# Fitting a nanobody to a HAD domain-containing protein

The target is a HAD domain-containing protein from Xanthocytophaga, and the sequence shown may be one domain of it.

Target, numbered sequentially from its first residue: MINKPENTSVRPWHILLDIDGVFITTPIWKPDMLHEDGYSDFCQDCVQNFNELVQQIDARIIVTSSRRYTKTKEELALIFQNRGIFTPIGALLPIYENVNNRKEELTLFILQNMYEKYLIIDDDLSLHELEPAIKQNCIITTYSKGFNKEALVAAQLLISG

Starting nanobody, numbered the same way rather than by an antibody scheme: QVQLQESGGGLVQAGGSLRLSCAASGRTLGIYSRGWFRQAPGKEREFVAAVRWHSGNTYYADSVKGRFTISRDNAKNTVFLQMNSLKPEDTAVYYCAGRDYSLLSTNPDESFYWGKGTQVTVSS

Co-folded model of the target and the binder:
């Protein structure tokens, strides 16, 4: 690792980011549209909205998507870059043994990491059951709409407060 | 290799109920959603219900909302379809299906794992 000076009064935003229901809005009973690199394509309006959000902050992505089960961080970074997302991926959500729902995964991860600044972008309905202190940092999308303008506005308000 | 095995089909009178099961075996980690399609004779296969495997979020075709309930048991690697208030138009072969991130195709026959199907017949 390259030595860094004390540098870091900087505390980035950590964006816990799903893919399906955020960038992919194809109904789950239909095959995905494919990008030219052979992987699932993203809704470009959703990508544009996400890029507008991250222009306002110093951000690192934590990928929470189940697609992390079959892709490395480096592979996901390339997939994102090919679709116009250049925000660095800092981590993948760990795979927790005997944890079978997103609410519990996120609770464990947040408690273990105690980030000062984070938000969660996900369509998972279990997030409505999160503890209020965590839930206040969630942008819960509608699967068919993804990270649309409404979600962008909600996220912008969150990072301003 | 992934295999999907349906059970629970049969003959039932209109207004009755059936519960279908679909057990998955093999390398299933990447299967992020599972569900049910059905096909009546001479008709195209149509979506019935699906569940996102990890989150538990459920989705239903309009024709079955309020009557059918999809559920899962992650530990048994099994998805269920509880079918209530059955009507003759629900008569079809019901197929269990699973979406896997490794099956990247625009052809549904190549982008899903499919079970062999179980017959549901609803008599008037």
């Amino acid at each position: 690792m390259i030595n860094k000076p004390e540098n870091t009064s900087v505390r980035p935003w950590h964006i816990l980011l799903d893919i399906d229901g955020v960038f992919i809005t194809t109904p789950i009973w239909k095959p995905d549209m494919l990008h030219e690199d052979g992987y699932s394509d993203f809704c470009q309006d959703c990508v544009q909205n996400f890029n507008e959000l991250v222009q306002q902050i110093d951000a690192r992505i934590i990928v929470t998507s189940s697609r992390r089960y079959t892709k490395t961080k480096e592979e996901l970074a390339l997939i994102f870059q090919n679709r116009g997302i250049f925000t660095p991926i800092g981590a993948l959500l760990p795979i927790y043994e005997n944890v079978n729902n997103r609410k519990e995964e996120l609770t464990l991860f947040i408690l273990q990491n105690m980030y000062e600044k984070y938000l969660i972008i996900d369509d998972d309905l279990s997030l409505h059951e999160l503890e209020p202190a965590i839930k206040q940092n969630c942008i819960i999308t509608t699967y068919s709409k993804g990270f649309n303008k409404e979600a962008l506005v909600a996220a912008q308000l969150l990072i301003s407060g | 290799q992934v295999q999907l095995q349906e059970s629970g089909g049969g003959l039932v009178q209109a207004g009755g109920s059936l519960r279908l099961s679909c057990a998955a075996s093999g390398r299933t980690l990447g299967i992020y959603s599972r569900g049910w399609f059905r096909q009546a004779p001479g008709k195209e296969r149509e979506f019935v219900a699906a569940v996102r495997w990890h989150s538990g979020n459920t989705y239903y075709a309009d024709s079955v909302k309020g009557r059918f309930t999809i559920s899962r048991d992650n530990a048994k690697n099994t998805v269920f379809l509880q079918m209530n208030s059955l009507k003759p138009e629900d008569t079809a072969v019901y197929y269990c299906a699973g979406r896997d991130y490794s099956l990247l195709s625009t052809n549904p026959d190549e982008s899903f794992y499919w079970g062999k199907g179980t017959q549901v017949t609803v008599s008037s």

The structures and effects described here are computed, not measured: plausible predictions from a structural model that no experiment has checked.

## 1. What do S33→Y + H54→W + Y101→W + N107→L do to the starting nanobody?

The starting nanobody is the current lead. In it, S33 (CDR1) only grazes the target's I28, and N107 (CDR3) only grazes P31. H54 (CDR2) hydrogen-bonds to Y69 and E105 and lies against N100, N101 and R102. Y101 (CDR3) rests on S66 and R67.

The four swaps together are expected to reduce affinity sharply, so the lead stands. Y33 does gain contact with I28, but W54 keeps only Y69, and W101 trades S66 for D20. Nearby, A50 loses I28, and F112 loses K30 and P31. The added bulk probably disturbs more than it gains.

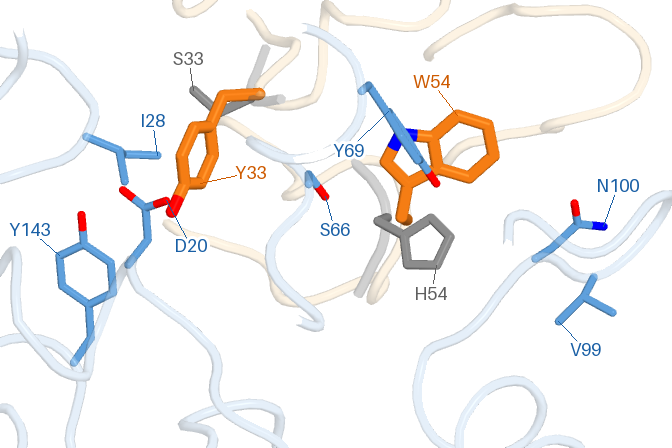
Close-up of H54→W and S33→Y near the target's I28, Y69 and N100, with the old side chains gray, the new ones orange and the target's residues blue. In every panel, a dashed line is a polar contact in that particular model; the discussion ignores those that don't recur across predictions.

## 2. Can CDR2 take R52→L + H54→I + S55→E, with Y101→M in CDR3?

In the lead, R52 forms salt bridges with the target's D18 and D123 and touches I28. H54 has its polar contacts with Y69 and E105, S55 hydrogen-bonds to D124, and Y101 covers S66 and R67.

This design is expected to reduce affinity sharply. The model finds no reliable placement for it, so no new contacts can be read. Charge offers a likely reason: L52 cannot pair with the acidic residues, and E55 brings a negative charge towards D124. The swaps are not separated, however.

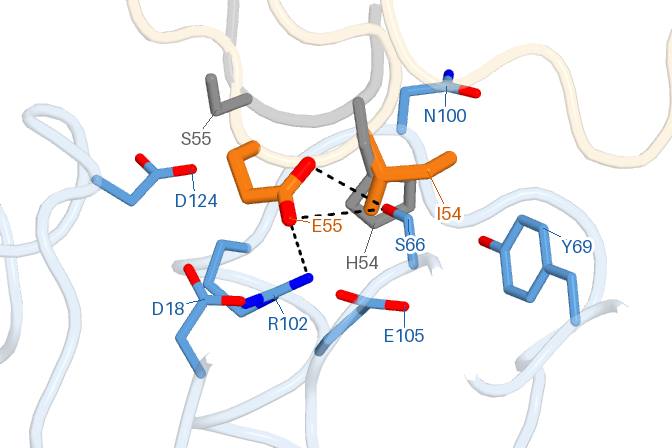
Close-up of H54→I and S55→E near the target's Y69, E105 and D124.

## 3. How much does the ring at position 112 matter, if F112→L is the only swap?

F112, in CDR3, lies against the target's W29, K30 and P31.

The swap is expected to reduce affinity, and the lead is kept. L112 holds no lasting contact with the target, and the neighbouring R99 loses its salt bridge with D32. Leucine is also greasy, but it is smaller and has no aromatic face to offer W29, which probably explains the loss.

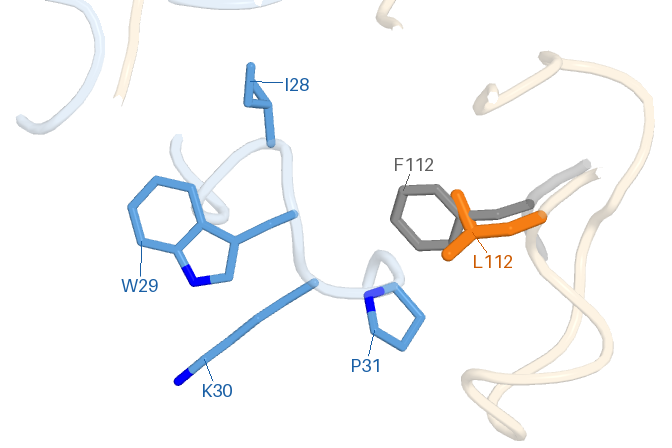
Close-up of F112→L near the target's W29, K30 and P31.

## 4. What follows from putting a positive charge in CDR1 with Y32→K?

Y32 comes only lightly near the target's D20, D32, S66 and R67. The surroundings are mixed: two acids and one base.

The swap is expected to reduce affinity sharply. With no dependable pose for the variant, K32's contacts are unknown. Losing the aromatic ring and placing a charge near R67 may both hurt, but the nearby acids could have welcomed lysine, so the cause stays open.

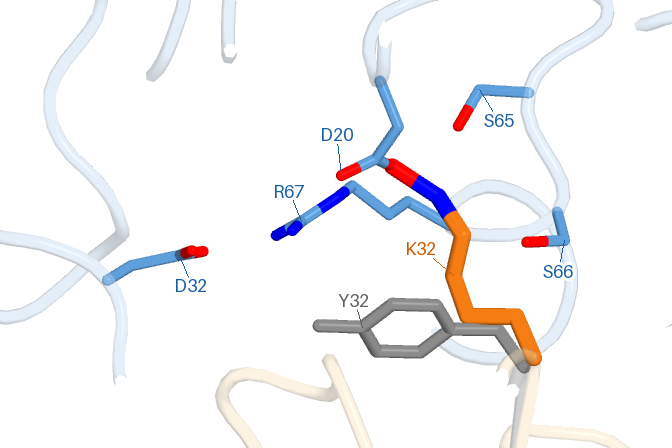
Close-up of Y32→K near the target's D20, D32, S66 and R67.

## 5. Can tyrosine stand in for arginine at R99→Y?

R99, in CDR3, is busy: its side chain hydrogen-bonds to the backbone of the target's I28 and K30, forms a salt bridge with D32 and touches P31.

Affinity is expected to fall sharply, and the lead does not change. The model cannot place this variant with confidence. Tyrosine carries no positive charge, so it cannot replace the salt bridge with D32, a likely part of the loss.

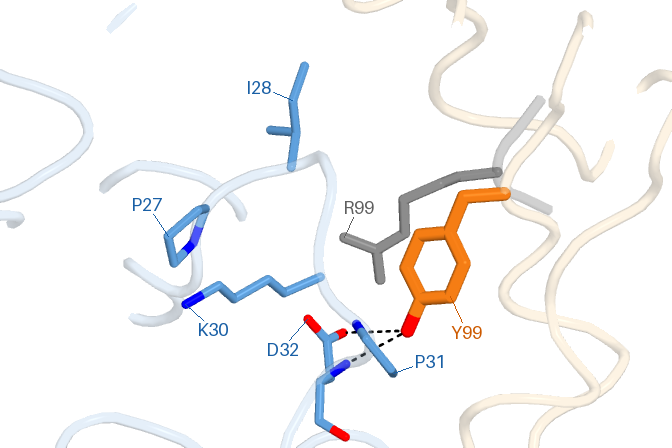
Close-up of R99→Y near the target's I28, K30, P31 and D32.

## 6. What happens when G30→D + S55→L + Y59→D + S111→Y arrive together?

G30 (CDR1) just brushes the target's T70. S55 hydrogen-bonds to D124, Y59 (CDR2) rests on I28, and S111 (CDR3) touches P31.

The combination is expected to reduce affinity sharply, again without a trustworthy pose. D59 replaces an aromatic ring beside greasy I28 with a small charged group, a plausible source of trouble, but nothing here separates it from the other three swaps.

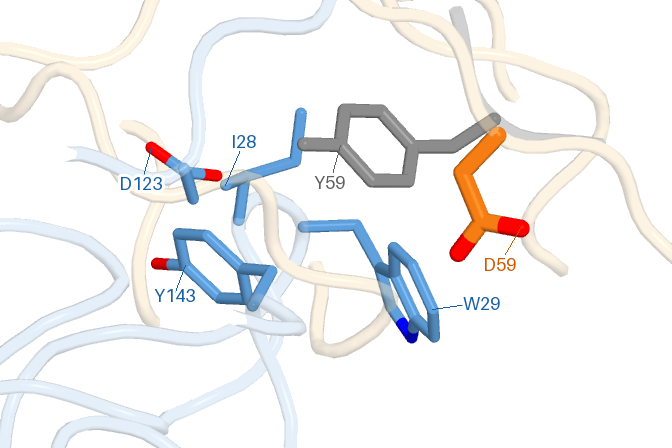
Close-up of Y59→D near the target's I28 and W29, with the variant laid onto the earlier design's pose.

## 7. Does the interface tolerate N57→K + R99→D + L104→N + F112→L?

N57, in CDR2, uses its side chain to hydrogen-bond to the backbone of the target's L125. L104, in CDR3, covers L34 and Y39. R99 and F112 keep the contacts with I28, K30, D32 and W29 described above.

This design is expected to reduce affinity sharply, and its placement is too uncertain to interpret. One likely contributor is charge: D99 puts a negative group where arginine had paired with the acidic D32. The share of each swap remains unknown.

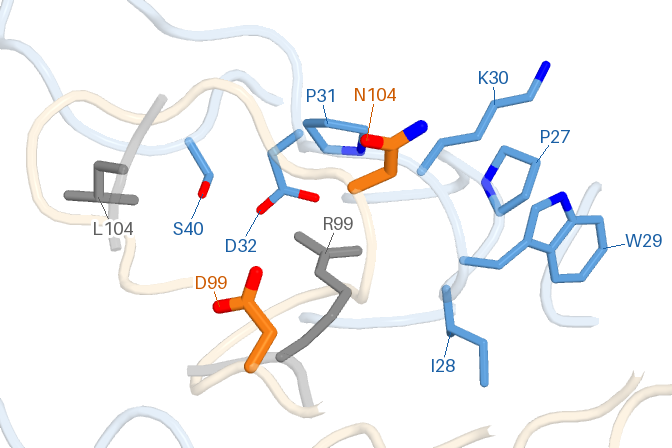
Close-up of L104→N and R99→D near the target's P31, D32 and S40, with the variant laid onto the earlier design's pose.

## 8. What does removing a single hydroxyl do, with Y32→F?

Y32 still makes only glancing contact with D20, D32, S66 and R67 of the target.

The swap is expected to enhance affinity, and the design with F32 becomes the current lead. The contacts do not explain why, since F32 shows no lasting touch on the target here. Perhaps losing a polar hydroxyl that had no steady partner is a small relief.

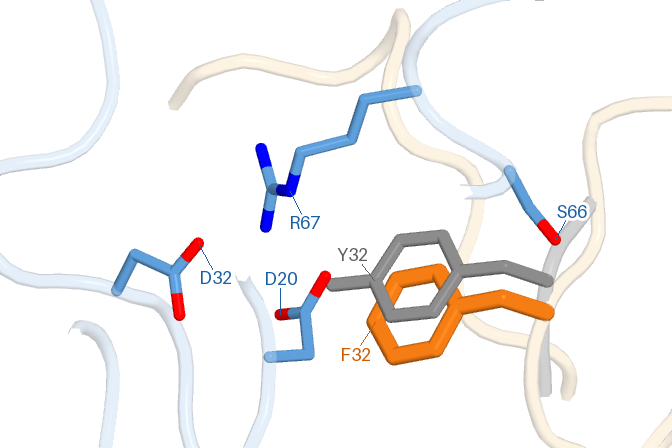
Close-up of Y32→F near the target's D20, D32, S66 and R67.

## 9. Does F112→L behave differently now that F32 is in place?

F112 again lies across the target's W29, K30 and P31.

The swap is expected to reduce affinity sharply, a larger drop than in the starting nanobody. This time the model offers no firm pose. The earlier inference still fits: leucine lacks the aromatic surface that phenylalanine presents to W29.

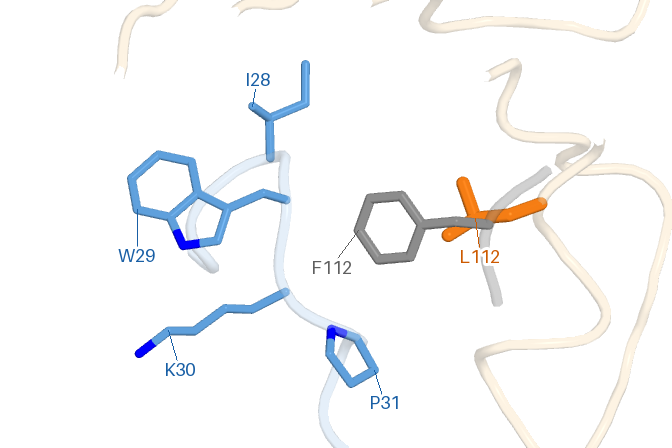
Close-up of F112→L, in the design with F32, near the target's W29, K30 and P31.

## 10. Is the side chain at position 55 needed, or will S55→G do?

In the current lead, S55 rests against the target's D124.

The swap is expected to leave affinity about the same, so the lead is retained. G55 only skims D124. Elsewhere, N74 gains contact with N100, while R52 loses I28 and R99 loses its hydrogen bond to the I28 backbone. The small serine side chain probably contributes little.

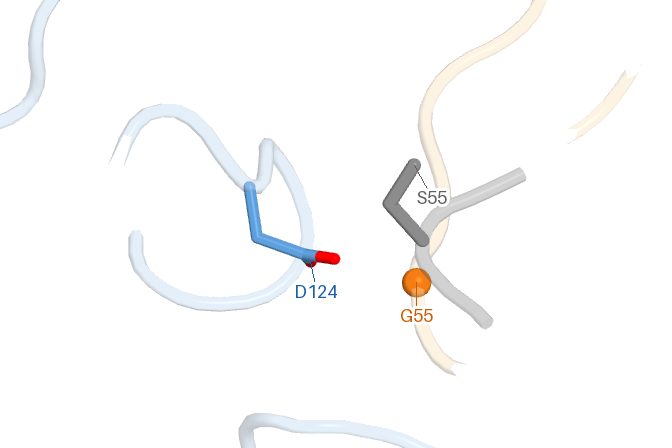
Close-up of S55→G near the target's D124.

## 11. Can a more flexible residue replace proline at P108→L?

P108, in CDR3, sits against the target's P31.

Affinity is expected to be essentially unchanged, and the lead carries on. L108 still covers P31, one nonpolar side chain standing in for another. S105 gains a backbone-to-backbone hydrogen bond with D32, while F112 loses K30 and P31; these shifts may roughly cancel.

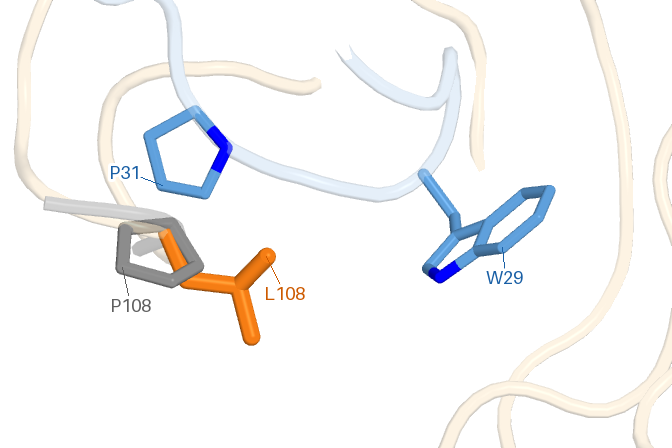
Close-up of P108→L near the target's W29 and P31.

## 12. What do R52→K + L104→T + S105→N + T106→V change?

R52 pairs with the target's D123 and touches I28 and Y143. L104 covers Y39, S105 grazes P31, D32 and L34, and T106 rests on L34.

Together the swaps are expected to reduce affinity. K52 still forms salt bridges, with D18 and D123, and N105 gains a backbone-to-backbone hydrogen bond with G38. But T104 only skims Y39, and V106 holds nothing. The likely cost is lost greasy contact in CDR3, though the swaps are not tested singly.

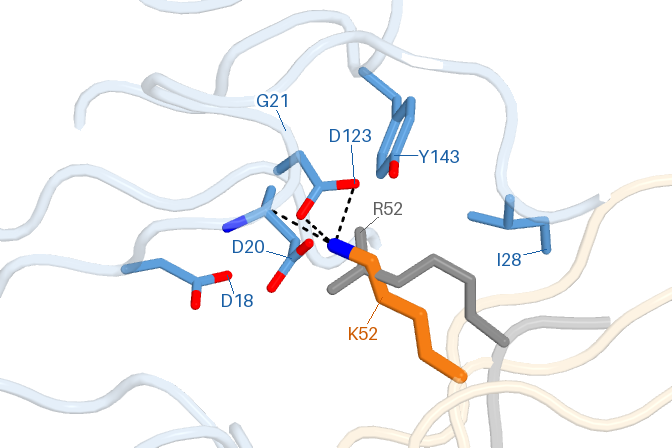
Close-up of R52→K near the target's D18, D20, D123 and Y143.

## 13. How do L29→I + H54→Y + R99→K + S111→Y fare as a set?

L29 (CDR1) lies on the target's Y69, H54 on N100 and S111 on P31. R99 keeps its pairing with D32 and its hydrogen bonds to the backbone of I28 and K30.

The set is expected to reduce affinity sharply, with no confident arrangement to examine. K99 keeps the positive charge, so charge alone does not account for the result, and the contacts cannot say which swap is to blame.

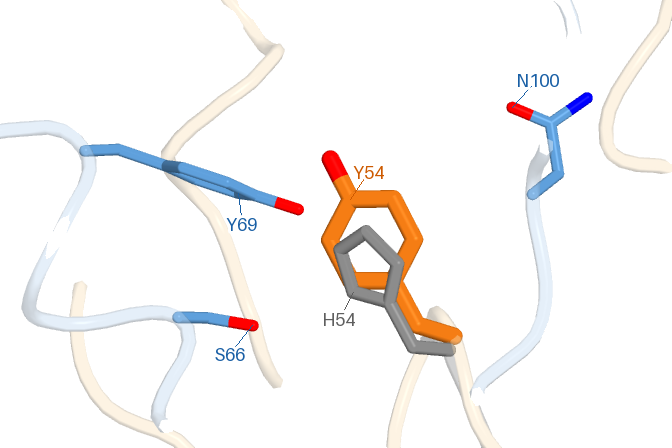
Close-up of H54→Y near the target's S66, Y69 and N100, with the variant laid onto the earlier design's pose.

## 14. What if CDR3 changes at four places, with R99→Y + Y101→G + S105→N + F112→L?

R99 holds D32, I28 and K30 of the target. Y101 hydrogen-bonds to D20 and covers S66 and R67, S105 makes light contact around D32, and F112 spans W29, K30 and P31.

This design is expected to reduce affinity sharply, and its pose is unreliable. It removes the charge at 99 and the rings at 101 and 112 at once, so a large loss is unsurprising. R99→Y and F112→L are each predicted to be harmful alone.

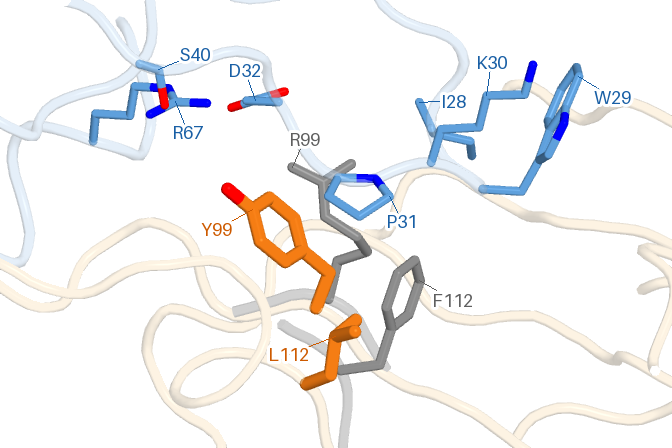
Close-up of R99→Y and F112→L near the target's W29, P31 and D32, with the variant laid onto the earlier design's pose.

## 15. And if G30→L + S55→G + N57→D + N107→D are combined?

G30 has no lasting contact. S55 rests on the target's D124, N57 on L125, and N107 grazes P31.

The combination is expected to enhance affinity and becomes the current lead. L30 now covers Y69 and T70, the clearest new contact and a plausible benefit of adding a greasy side chain. G55, D57 and D107 touch only lightly. S33 gains a hydrogen bond to the I28 backbone as R99 loses its own. Credit belongs to the group, not to any one swap.

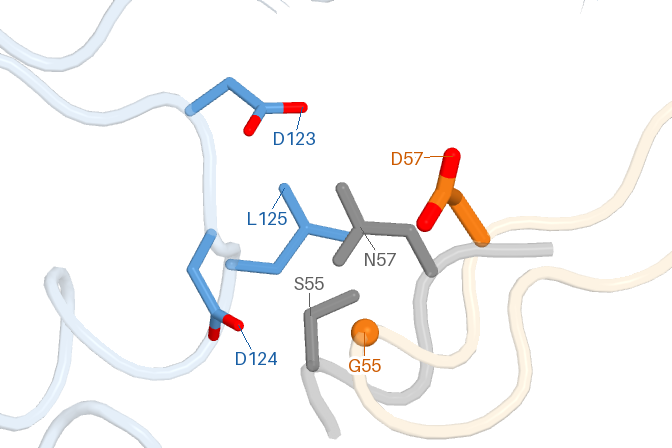
Close-up of N57→D and S55→G near the target's D123, D124 and L125.

## 16. Does P108→L look any different in this new setting?

P108 still rests on the target's P31.

Affinity is expected to stay about level, and the lead is unchanged. L108 keeps P31 covered, while F112 again gives up K30 and P31. Either nonpolar residue seems to serve.

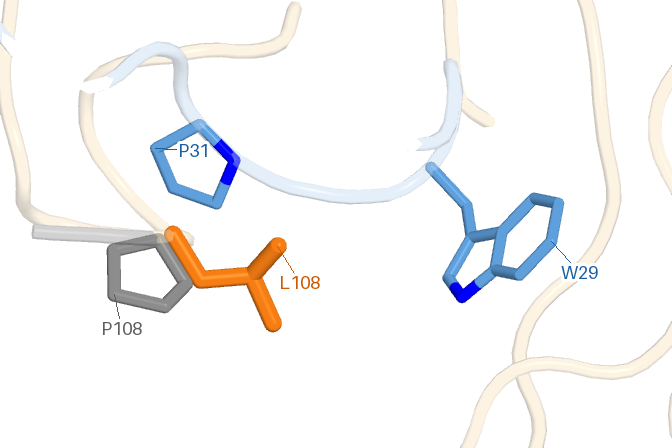
Close-up of P108→L, in the later design, near the target's W29 and P31.

## 17. What does H54→R bring to the middle of CDR2?

In this lead, H54 barely reaches the target's N100.

The swap is expected to enhance affinity, and the design with R54 takes over as the current lead. R54 forms a salt bridge with E105, the likely gain, despite sitting near the like-charged R102. R99 recovers its hydrogen bond to the I28 backbone, and S105 gains Y39 and S40, while S33 loses I28 and F37 loses W29.

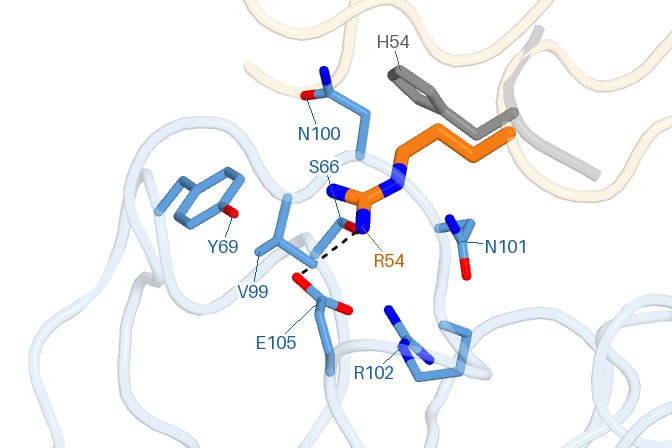
Close-up of H54→R near the target's N100, R102 and E105.

## 18. Where do F32→M + R54→Y + D57→S + S102→Q lead?

F32 now lies on the target's D20 and I28, and R54 pairs with E105. D57 touches L125 but sits near the like-charged D123. S102, in CDR3, grazes T70.

The four swaps are expected to reduce affinity, so the lead holds. M32 moves to S66 and Q102 gains T70, but Y54 makes only light contacts and cannot replace the salt bridge with E105. That loss is a likely factor, not an isolated one.

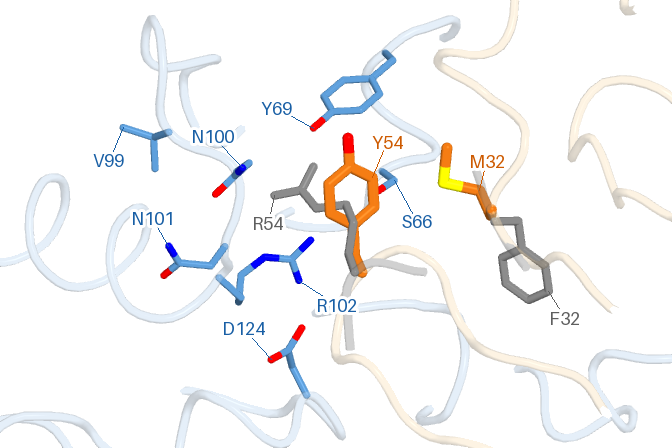
Close-up of R54→Y and F32→M near the target's S66, N100 and D124.

## Which design stands at the end?

The best design is the one with R54. It carries G30→L, Y32→F, H54→R, S55→G, N57→D and N107→D, and is expected to enhance affinity greatly over the starting nanobody.

Final nanobody: QVQLQESGGGLVQAGGSLRLSCAASGRTLLIFSRGWFRQAPGKEREFVAAVRWRGGDTYYADSVKGRFTISRDNAKNTVFLQMNSLKPEDTAVYYCAGRDYSLLSTDPDESFYWGKGTQVTVSS

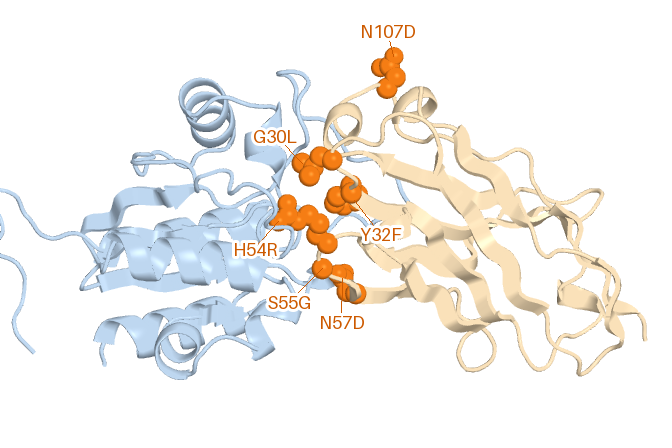
The whole final complex, with the target pale blue, the binder pale orange and the side chains that differ from the start shown as orange spheres.

## What does this target want from a binder?

The predictions favor an aromatic side chain at 112, against the target's W29, K30 and P31; leucine is unfavorable there both times it is tried alone. They favor arginine at 99, where it reaches D32 and the backbone of I28 and K30. Tyrosine alone is costly, and aspartate and lysine appear only in failing groups.

At 32, phenylalanine is preferred to tyrosine, and lysine is best avoided. At 54, arginine improves on histidine by pairing with E105; tryptophan, isoleucine and tyrosine occur only in losing combinations. A greasy residue at 30 looks promising beside Y69, but leucine's benefit there is never isolated.

Some positions are forgiving: 108 accepts proline or leucine, and 55 accepts serine or glycine. Others are less settled. Arginine at 52 suits the acidic D123, yet lysine keeps that pairing in a weaker group. Y59 against I28, Y101 against S66 and R67, and L104 are sensible to keep, though their replacements are tested only in company.

Overall, the predictions favor aromatic contact around W29, positive charge facing D32, E105 and D123, and caution about changing several contact residues at once.